# Antibody mutations against a bacterial MazF family regulator

The binder, an antibody Fv, covers a patch of loops and strands on a MazF family transcriptional regulator, where charged side chains lie beside hydrophobic ones. Every structure and outcome here is a computer prediction, with nothing measured in the laboratory.

Target sequence: MGTPAAGSVVLVPFPFSDLSQSKRRPAVVLAEAGRGDWILCQITSKAYADSRAVLLTDDDFECGSLRIESHARPAKLFTAHEGLFISEPGVLTAASLKRIRDTVVTVIQGKP

Starting binder: VH: EVKLLESGGGLVQPGGSLKLSCAASGFNFGDTVFNWVRQAPGKGLEWIGEIGGDKETTNYTPSLKDKFIISRDNAKNTLYLQMIKVRSEDTALYYCVRISWSRGAMESWGQGTLVTVSA VL: QAVVTQESALTTSPGETVTLTCRSSTGDVRNFAGVNWVQEKPDHLFTGLIGGTSNRLPGVPARFSGSLIGDKAALTITGAQTEDEAIYFCALFDWEYTVFGGGTKLTVL

Structure prediction before any mutation:
């Protein structure tokens, strides 16, 4: 796996205390948090209504793939150390990363 | 019309090698994720692995990863499965499968090519 | 790695509703990214039915539906027809790997 950067889509363990591959979750790396820590946004394949979810399809990837229509969830932020990243299935385009980041900012500002 | 046609099967001795091909038409090959799947006689399906549209990304069933190499030639619209040091348990029909991106679905299947491993 | 379990055989009659299930040894099927359902007819004719747990593929009859029931995936055939007699496989995708179930032989009498 290459060096993580903003726009990287990574698989992380879920729960983090167990590295079982049957409980992996994708997430998009949004920002460096220092000392190998990163701020991430959860990705899901589930089609529940979420007015803030950002649709991810093949066109949103600069390289790689999640293989299934997915949604980034800007309200589902978390921090993780890069040592927990299992693999990197893809990298988002700059435009797609910007859309997710802009939505995250909206969520943090308390806007509807 | 989507078409997938496997070829390259046949009789091979244990310890030998064989490279299977899957010729594809009727869709944008370069953007498509493919799987290889096999079915031994009288048995169920076993997922071998996949190759992504960027052709640099492959995943394999962990117990099989040293037995197979999946590759593609986008200029020829052809998917490959290289079989390494085959054993009798590798006797099976081998299928290429097109994955629908938006649905994550095993949408289109070839007819299969038979590999028989016998001493 | 997960062991995926399906009923080995089921019997139904034309016009009846039948549900096939798909369970994972590692727990709730909801922990997977998606569920695929595939139909096998003679001679080794494979057709995809459902992807992403519930998304019916183009050309698949409306009587086929995919869902989650409890911790299992389900394929429901509402109003089974004689041509639905086949073997049905589920496959669970966990973001890297896919694992097939053993298949269910559906007999329509």
């Amino acid at each position: 796996m290459g060096t993580p950067a903003a726009g990287s889509v990574v698989l992380v363990p879920f729960p983090f205390s167990d590295l079982s591959q049957s409980k992996r979750r994708p997430a998009v790396v949004l920002a460096e948090a220092g000392r190998g820590d990163w701020i991430l946004c959860q990705i899901t394949s589930k089609a529940y209504a979420d007015s803030r979810a950002v649709l991810l399809t093949d066109d949103d990837f600069e390289c790689g793939s999640l293989r299934i229509e997915s949604h980034a969830r800007p309200a589902k932020l978390f921090t993780a150390h890069e040592g927990l990243f299992i693999s990197e299935p893809g990298v988002l385009t700059a435009a797609s990363l910007k859309r997710i980041r802009d939505t995250v900012v909206t969520v943090i500002q308390g806007k509807p | 019309e989507v078409k997938l046609l496997e070829s390259g099967g046949g009789l091979v001795q244990p310890g030998g090698s064989l490279k299977l091909s899957c010729a594809a038409s009727g869709f944008n090959f370069g953007d498509t994720v493919f799987n290889w799947v096999r079915q031994a006689p009288g048995k169920g399906l076993e997922w071998i692995g996949e190759i992504g549209g960027d052709k640099e990304t492959t995943n394999y069933t962990p117990s099989l990863k040293d037995k197979f190499i999946i590759s593609r030639d986008n200029a020829k619209n052809t998917l490959y499965l290289q079989m390494i040091k085959v054993r009798s348990e590798d006797t099976a029909l081998y299928y290429c499968v097109r994955i629908s991106w938006s649905r994550g679905a095993m949408e289109s299947w070839g007819q299969g090519t038979l590999v028989t491993v016998s001493a | 790695q997960a062991v995926v379990t399906q009923e080995s055989a089921l019997t139904t009659s034309p016009g009846e509703t039948v549900t096939l299930t798909c369970r994972s040894s590692t727990g709730d099927v909801r922990n997977f990214a998606g569920v695929n359902w595939v139909q096998e007819k003679p001679d080794h004719l494979f057709t995809g039915l459902i992807g992403g747990t519930s998304n019916r593929l183009p050309g698949v009859p409306a009587r086929f539906s995919g869902s989650l029931i409890g911790d299992k995936a389900a394929l429901t055939i509402t109003g089974a027809q004689t041509e639905d007699e086949a073997i049905y496989f589920c496959a669970l995708f966990d973001w890297e790997y896919t694992v097939f179930g053993g298949g269910t032989k559906l007999t329509v009498l």

H: and L: mark the binder's heavy and light chains, each numbered sequentially, and unprefixed residues belong to the target. Each design is made from and compared with the template, the best design so far.

## L:Asn31 to Ser

Would L:Asn31 to Ser bind more weakly or more strongly than the template? More weakly, the prediction says. In CDR-L1, the asparagine only grazes Lys23, and the serine variant has no reliable pose. So faint a contact does not explain the loss.

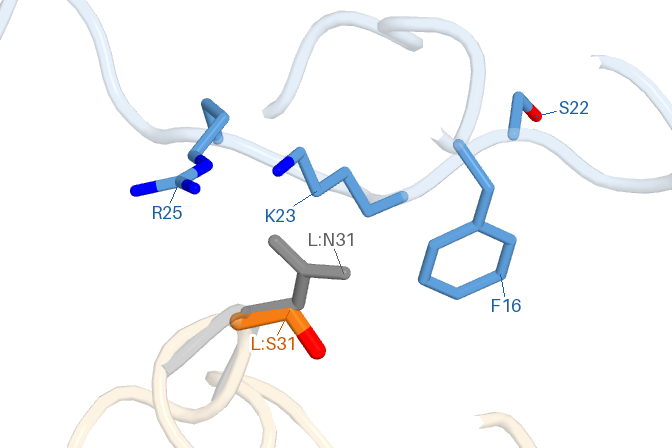
L:Asn31 to Ser near Phe16, Ser22, Lys23 and Arg25, with the old side chain gray, the new one orange and target residues blue. Here and below, any dashes link polar atoms that lie close in one sampled model; only those that persist from model to model count as bonds in the text.

## H:Asn35 to Thr and L:Thr98 to Ile

Does pairing H:Asn35 to Thr with L:Thr98 to Ile retain, exceed or fall short of the template's predicted binding? It falls far short. H:Asn35 in CDR-H1 brushes Arg67, and L:Thr98 in CDR-L3 hydrogen-bonds to it. The variant cannot be placed confidently. Isoleucine lacks the hydroxyl for that bond, though either mutation could be responsible.

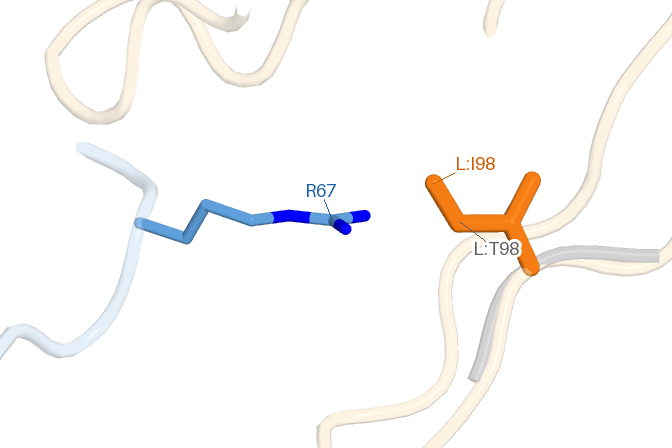
L:Thr98 to Ile beside Arg67, with the variant overlaid on the template's pose.

## H:Trp101 to Lys and L:Ala33 to Pro

Would H:Trp101 to Lys with L:Ala33 to Pro mature affinity? Yes, predicted affinity rises, and this becomes the template. The CDR-H3 tryptophan lies against Thr57, Asp58, Leu66 and Arg67, whereas lysine just reaches Asp58. In CDR-L1, proline packs against Ile68, replacing alanine's backbone hydrogen bond to Ser45, and L:Phe32 loses its backbone bond to Lys46. Lysine may suit the acidic Asp58 and proline may stiffen its loop, but their effects cannot be separated.

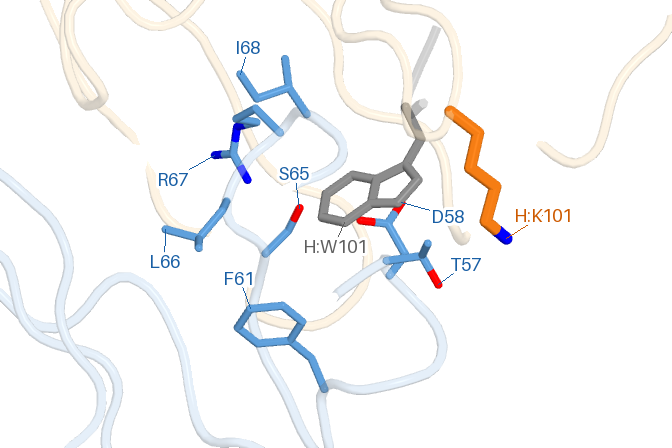
H:Trp101 to Lys among Thr57, Asp58, Leu66, Arg67 and Ile68.

## L:Thr26 to Met and L:Glu96 to His

Do L:Thr26 to Met and L:Glu96 to His affect binding? They seem to: predicted binding weakens. L:26 in CDR-L1 stays peripheral, skimming Gln21 and Ser22 instead of Phe16 and Gln21. In CDR-L3, histidine keeps the Leu11 contact and hydrogen-bonds to Ser87, but only rests against Arg24, where glutamate forms a salt bridge. The lost charge pair is a plausible cause, though methionine may contribute.

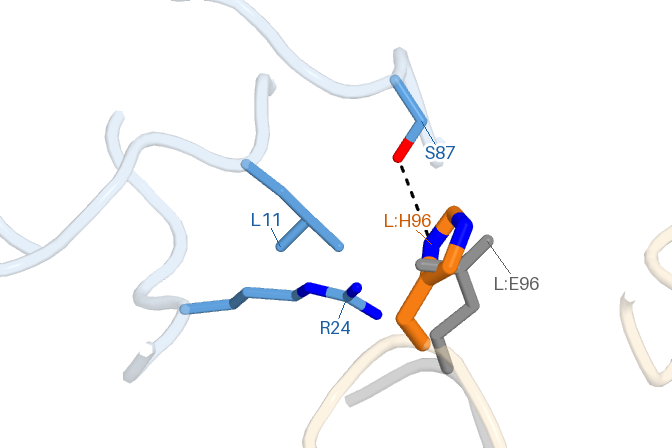
L:Glu96 to His with Leu11, Arg24 and Ser87.

## H:Glu50 to Arg and L:Phe93 to Trp

What are H:Glu50 to Arg and L:Phe93 to Trp likely to do to binding? Diminish it greatly, by prediction. H:Glu50 in CDR-H2 forms a salt bridge with Arg67, while L:Phe93 in CDR-L3 packs against the same arginine. No dependable pose emerges for the variant. Charge reversal could repel Arg67, and the larger ring could crowd it.

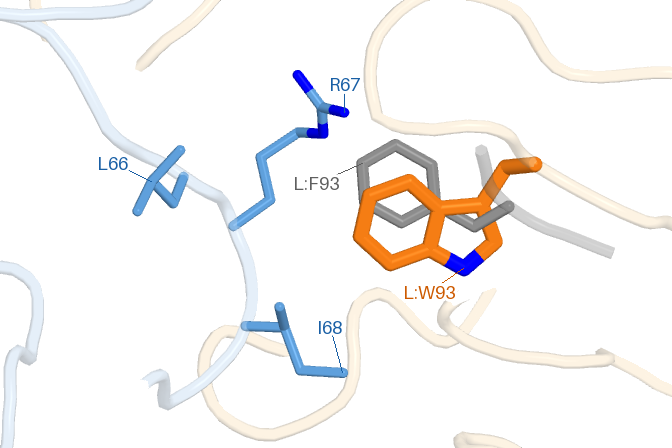
L:Phe93 to Trp beside Leu66, Arg67 and Ile68.

## L:Tyr97 to Thr

Would L:Tyr97 to Thr bind more weakly or more strongly? Probably neither: the predictions are roughly equal, so the template stays. This CDR-L3 tyrosine only grazes Arg24, and threonine makes no lasting target contact. The ring appears to contribute little.

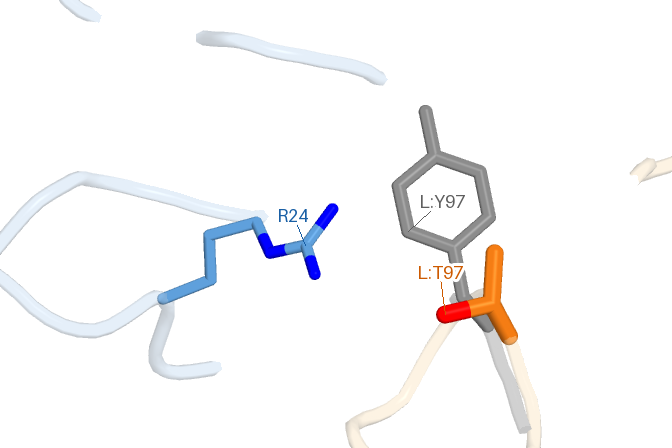
L:Tyr97 to Thr near Arg24.

## H:Lys55 to Arg and L:Trp95 to Asp

Does H:Lys55 to Arg with L:Trp95 to Asp retain, exceed or fall short of the template's binding? It is predicted to fall far short. H:Lys55 in CDR-H2 merely brushes Gly64, but L:Trp95 in CDR-L3 nestles against Leu11, Pro26, Thr44, Ser45, Leu66 and Ile68. The variant's placement is uncertain. A small, charged aspartate seems a poor filler for this largely hydrophobic site.

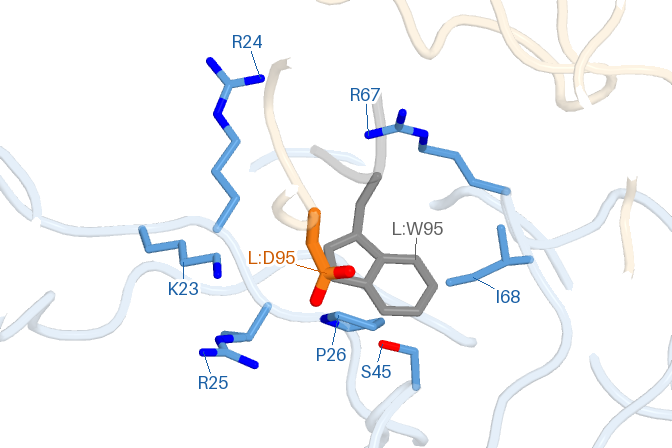
L:Trp95 to Asp near Arg24, Pro26, Ser45, Arg67 and Ile68.

## H:Lys55 to Arg and H:Thr57 to Ser

Would H:Lys55 to Arg with H:Thr57 to Ser mature affinity? No, predicted affinity stays about flat, and neither CDR-H2 mutation is kept. Arginine skims Cys63 instead of Gly64, serine gives up threonine's faint touch on Arg67, and L:Asn31 leaves Lys23. Tolerance of arginine here points to L:Trp95 to Asp as the cause of the preceding loss.

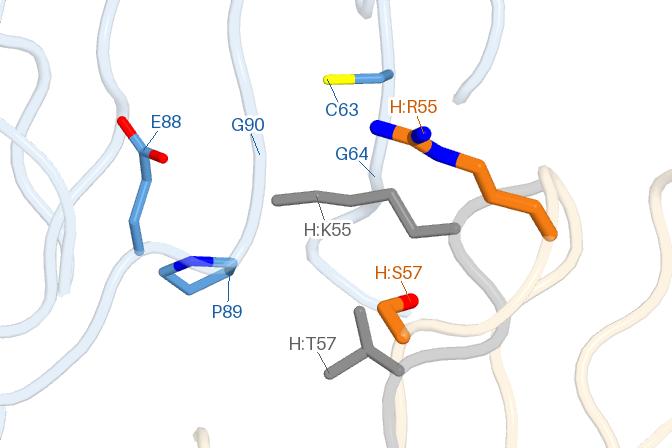
H:Lys55 to Arg and H:Thr57 to Ser near Cys63, Gly64, Glu88 and Pro89.

## H:Arg103 to Tyr and L:Trp95 to Thr

Do H:Arg103 to Tyr and L:Trp95 to Thr affect binding? They seem to: modelled binding weakens sharply, leaving no trustworthy pose. H:Arg103 in CDR-H3 has only a glancing contact with Ile68, while L:Trp95 spans the hydrophobic site. Threonine is uncharged, so lost bulk may matter in its own right, although the tyrosine's effect is unknown.

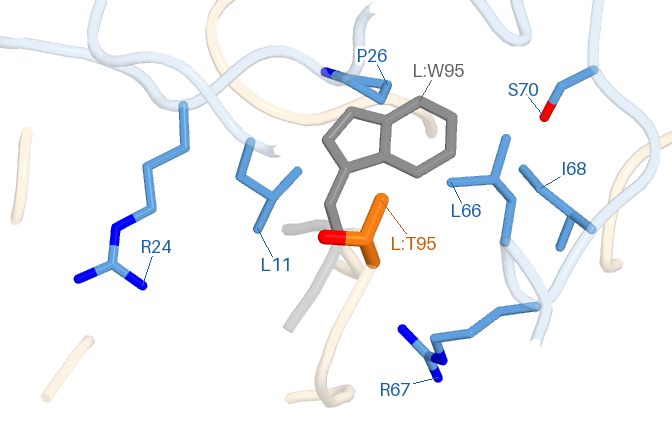
L:Trp95 to Thr among Leu11, Pro26, Leu66, Ile68 and Ser70.

## L:Glu96 to Asp

What is L:Glu96 to Asp likely to do to binding? Enhance it, by prediction, making this the template. Aspartate keeps the Leu11 contact and the Arg24 salt bridge, and also packs against Arg24. Elsewhere, H:Asp54 meets Cys63 and bonds to the Gly64 backbone, H:Lys55 forms a salt bridge with Glu88, and L:Asn31 leaves Lys23. The shorter acid may let the binder settle better while preserving the charge that histidine lacks.

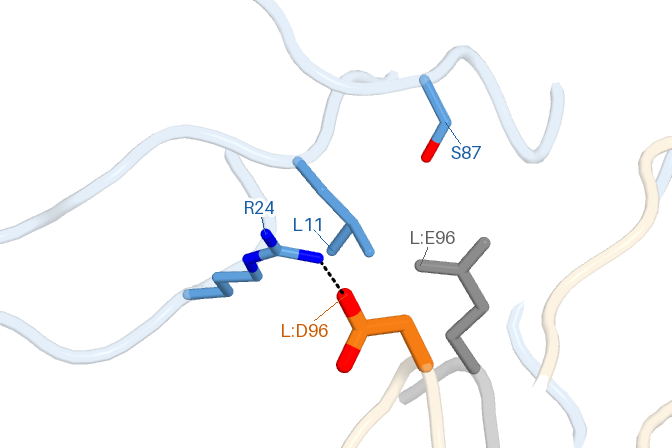
L:Glu96 to Asp with Leu11, Arg24 and Ser87.

## H:Val33 to Trp

Would H:Val33 to Trp bind more weakly or more strongly? More strongly, the prediction says, and the mutation joins the template. In CDR-H1, valine packs only against Arg67. Tryptophan keeps that contact, reaches Pro89 and hydrogen-bonds to Ser65, including its backbone. H:Ile99 and the L:Trp95 backbone also engage Arg67, and H:Lys101 settles against Asp58. A broad ring with a hydrogen-bond donor seems to fill space that valine leaves open.

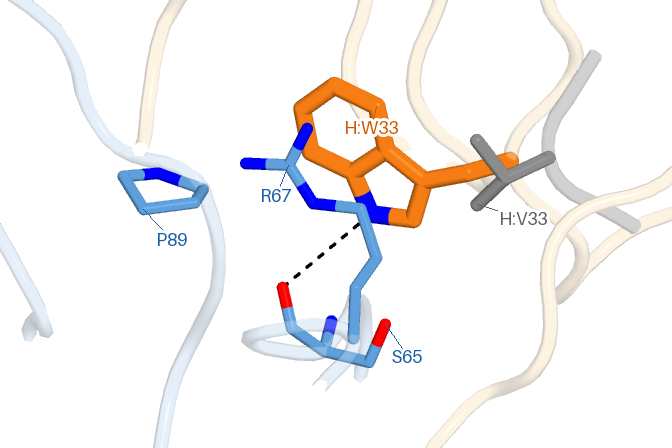
H:Val33 to Trp with Ser65, Arg67 and Pro89.

## L:Phe32 to Gln and L:Trp95 to Tyr

Does L:Phe32 to Gln with L:Trp95 to Tyr retain, exceed or fall short of the template's predicted binding? It falls short. In CDR-L1, glutamine turns a faint Lys46 contact into a backbone hydrogen bond. Tyrosine holds Pro26, Ser45 and Ile68 and bonds to Ser70, but loses Leu11, Leu66 and the backbone bond to Arg67. The heavy chain gains a backbone bond to Arg67 but loses contacts with Asp58, Glu88 and Pro89. The smaller ring may fill the site incompletely, though glutamine could share the blame.

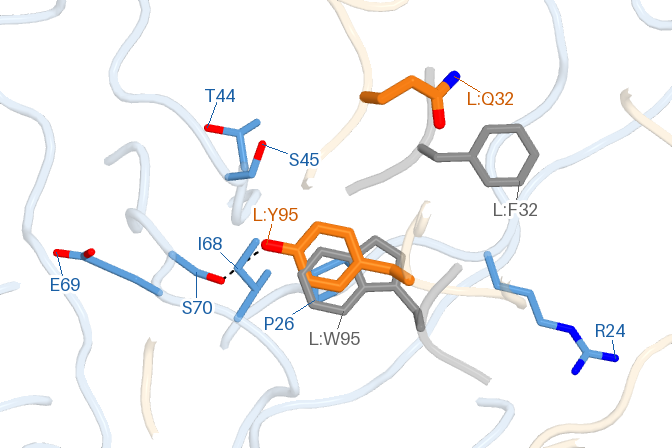
L:Trp95 to Tyr and L:Phe32 to Gln, with Pro26, Ser45, Ile68 and Ser70.

## H:Ser102 to Pro and H:Ala105 to Pro

Would H:Ser102 to Pro with H:Ala105 to Pro mature affinity? No, predicted affinity erodes severely, and the pose becomes unreliable. In CDR-H3, H:Ser102 hydrogen-bonds to Asp58 and pairs backbone to backbone with Glu69, while H:Ala105 has no consistent target contact. Proline offers neither a hydroxyl nor a backbone NH, and either substitution could distort the loop.

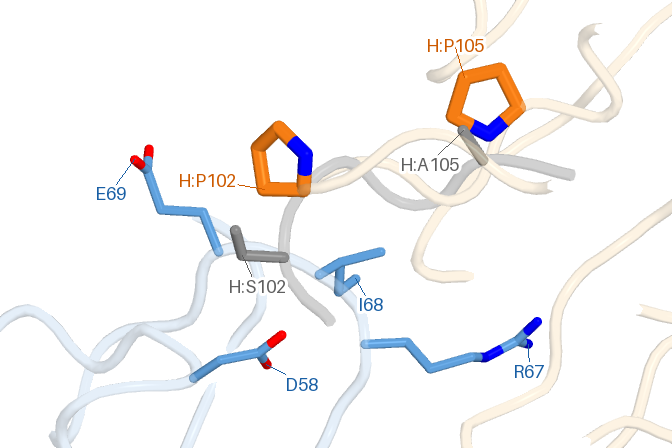
H:Ser102 to Pro and H:Ala105 to Pro near Asp58, Arg67, Ile68 and Glu69.

## H:Trp33 to Asp

Does H:Trp33 to Asp affect binding? It seems to: computed binding drops steeply. Aspartate gives up Ser65 and Pro89 and only grazes Arg67, forming no salt bridge despite its charge. CDR-H2 loses contacts with Cys63 and Glu88, and new bonds from H:Thr57 to Arg67 and H:Lys101 to Asp58 do not compensate. This position apparently needs the ring's reach more than an opposite charge.

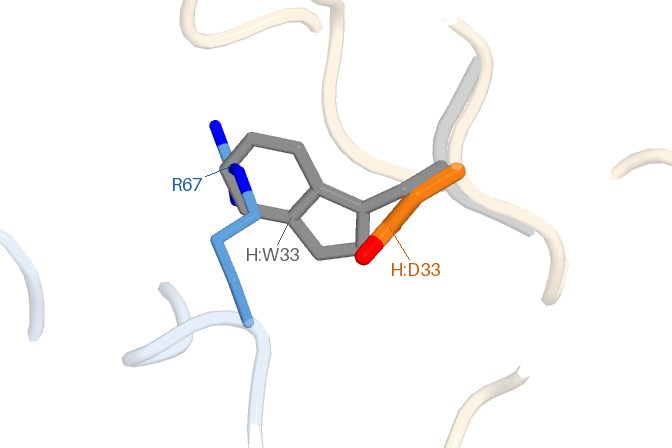
H:Trp33 to Asp beside Arg67, with the earlier binder overlaid on the new pose.

## H:Thr57 to Val and L:Tyr97 to Thr

What are H:Thr57 to Val and L:Tyr97 to Thr likely to do to binding? Enhance it, by prediction, so both enter the template. Valine trades threonine's hydrogen bond to the Glu88 backbone for packing against Ser87. Neither residue at L:97 steadily touches the target, and L:Trp95 loses Leu11. Since L:Tyr97 to Thr alone changes little in an earlier template, valine is the likelier contributor, perhaps through a better nonpolar fit.

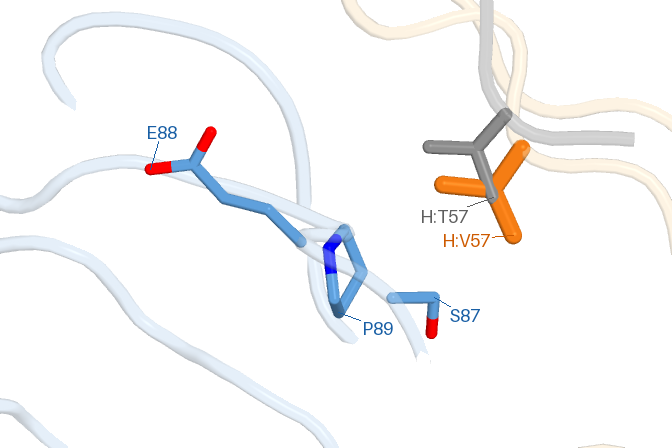
H:Thr57 to Val beside Ser87, Glu88 and Pro89.

## H:Asp54 to His and L:Phe93 to Ile

Would H:Asp54 to His with L:Phe93 to Ile bind more weakly or more strongly? More weakly, the prediction says. In CDR-H2, histidine keeps Cys63 but abandons Gly64 and its hydrogen bond, instead meeting Glu88, Gly90, Val91 and the Pro89 backbone. Isoleucine packs against Ile68 rather than Arg67. H:Lys101 loses its backbone bond to Arg67, and H:Trp33 and H:Lys55 leave Pro89, although H:Val57 and L:Pro33 gain contacts. A looser hold on Gly64 and Arg67 may outweigh the new packing.

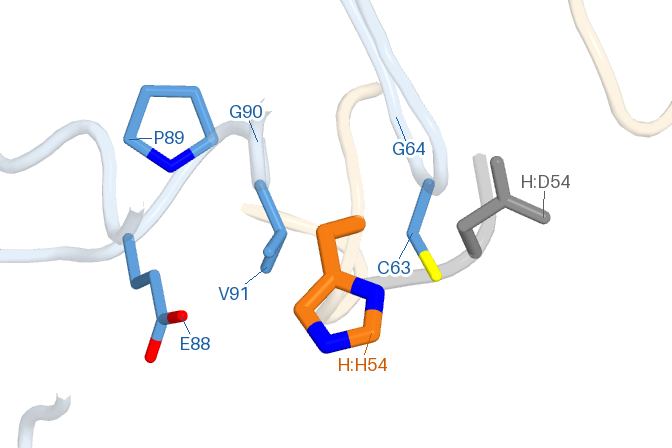
H:Asp54 to His among Cys63, Gly64, Glu88, Pro89, Gly90 and Val91.

## What this target wants from a binder

The best design carries H:Val33 to Trp, H:Thr57 to Val, H:Trp101 to Lys, L:Ala33 to Pro, L:Glu96 to Asp and L:Tyr97 to Thr. It is predicted to bind far better than the starting design, with a confidently modelled interface.

Final binder: VH: EVKLLESGGGLVQPGGSLKLSCAASGFNFGDTWFNWVRQAPGKGLEWIGEIGGDKEVTNYTPSLKDKFIISRDNAKNTLYLQMIKVRSEDTALYYCVRISKSRGAMESWGQGTLVTVSA VL: QAVVTQESALTTSPGETVTLTCRSSTGDVRNFPGVNWVQEKPDHLFTGLIGGTSNRLPGVPARFSGSLIGDKAALTITGAQTEDEAIYFCALFDWDTTVFGGGTKLTVL

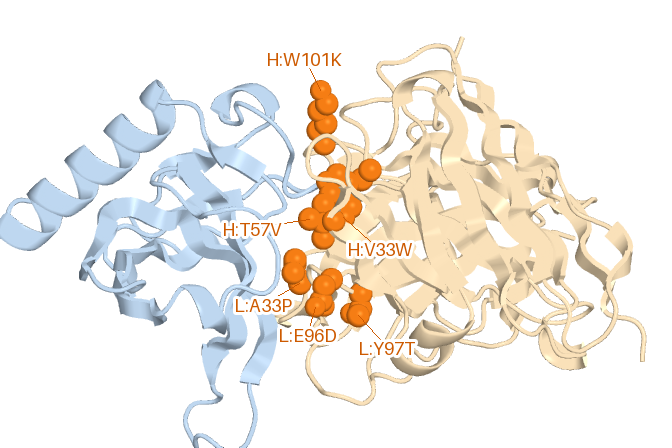
The final complex, with the target pale blue, the binder pale orange and side chains that differ from the start as orange spheres.

The predictions favor enclosing Arg67 with an acid at H:50, aromatic rings at H:33 and L:93, and backbone hydrogen bonds from CDR-H3. They favor tryptophan both at H:33, reaching Ser65 and Pro89, and at L:95, against Pro26, Leu66 and Ile68. The clearest single-mutation gains come from H:Trp33 and the short acid L:Asp96, which pairs with Arg24.

Around that core, the favored design places L:Asp94 at Arg25, H:Asp54 at Gly64, H:Lys55 at Glu88, H:Val57 at Ser87, and H:Lys101 and H:Ser102 at Asp58. L:97 tolerates a smaller residue, whereas L:Asn31 is better kept than changed to serine.

The predictions argue against aspartate at H:33. With less certainty, because the evidence comes from paired mutations, they also disfavor shrinking L:Trp95, removing the acid at H:50, H:54 or L:96, losing the hydroxyl at L:98, and placing prolines at H:102 and H:105.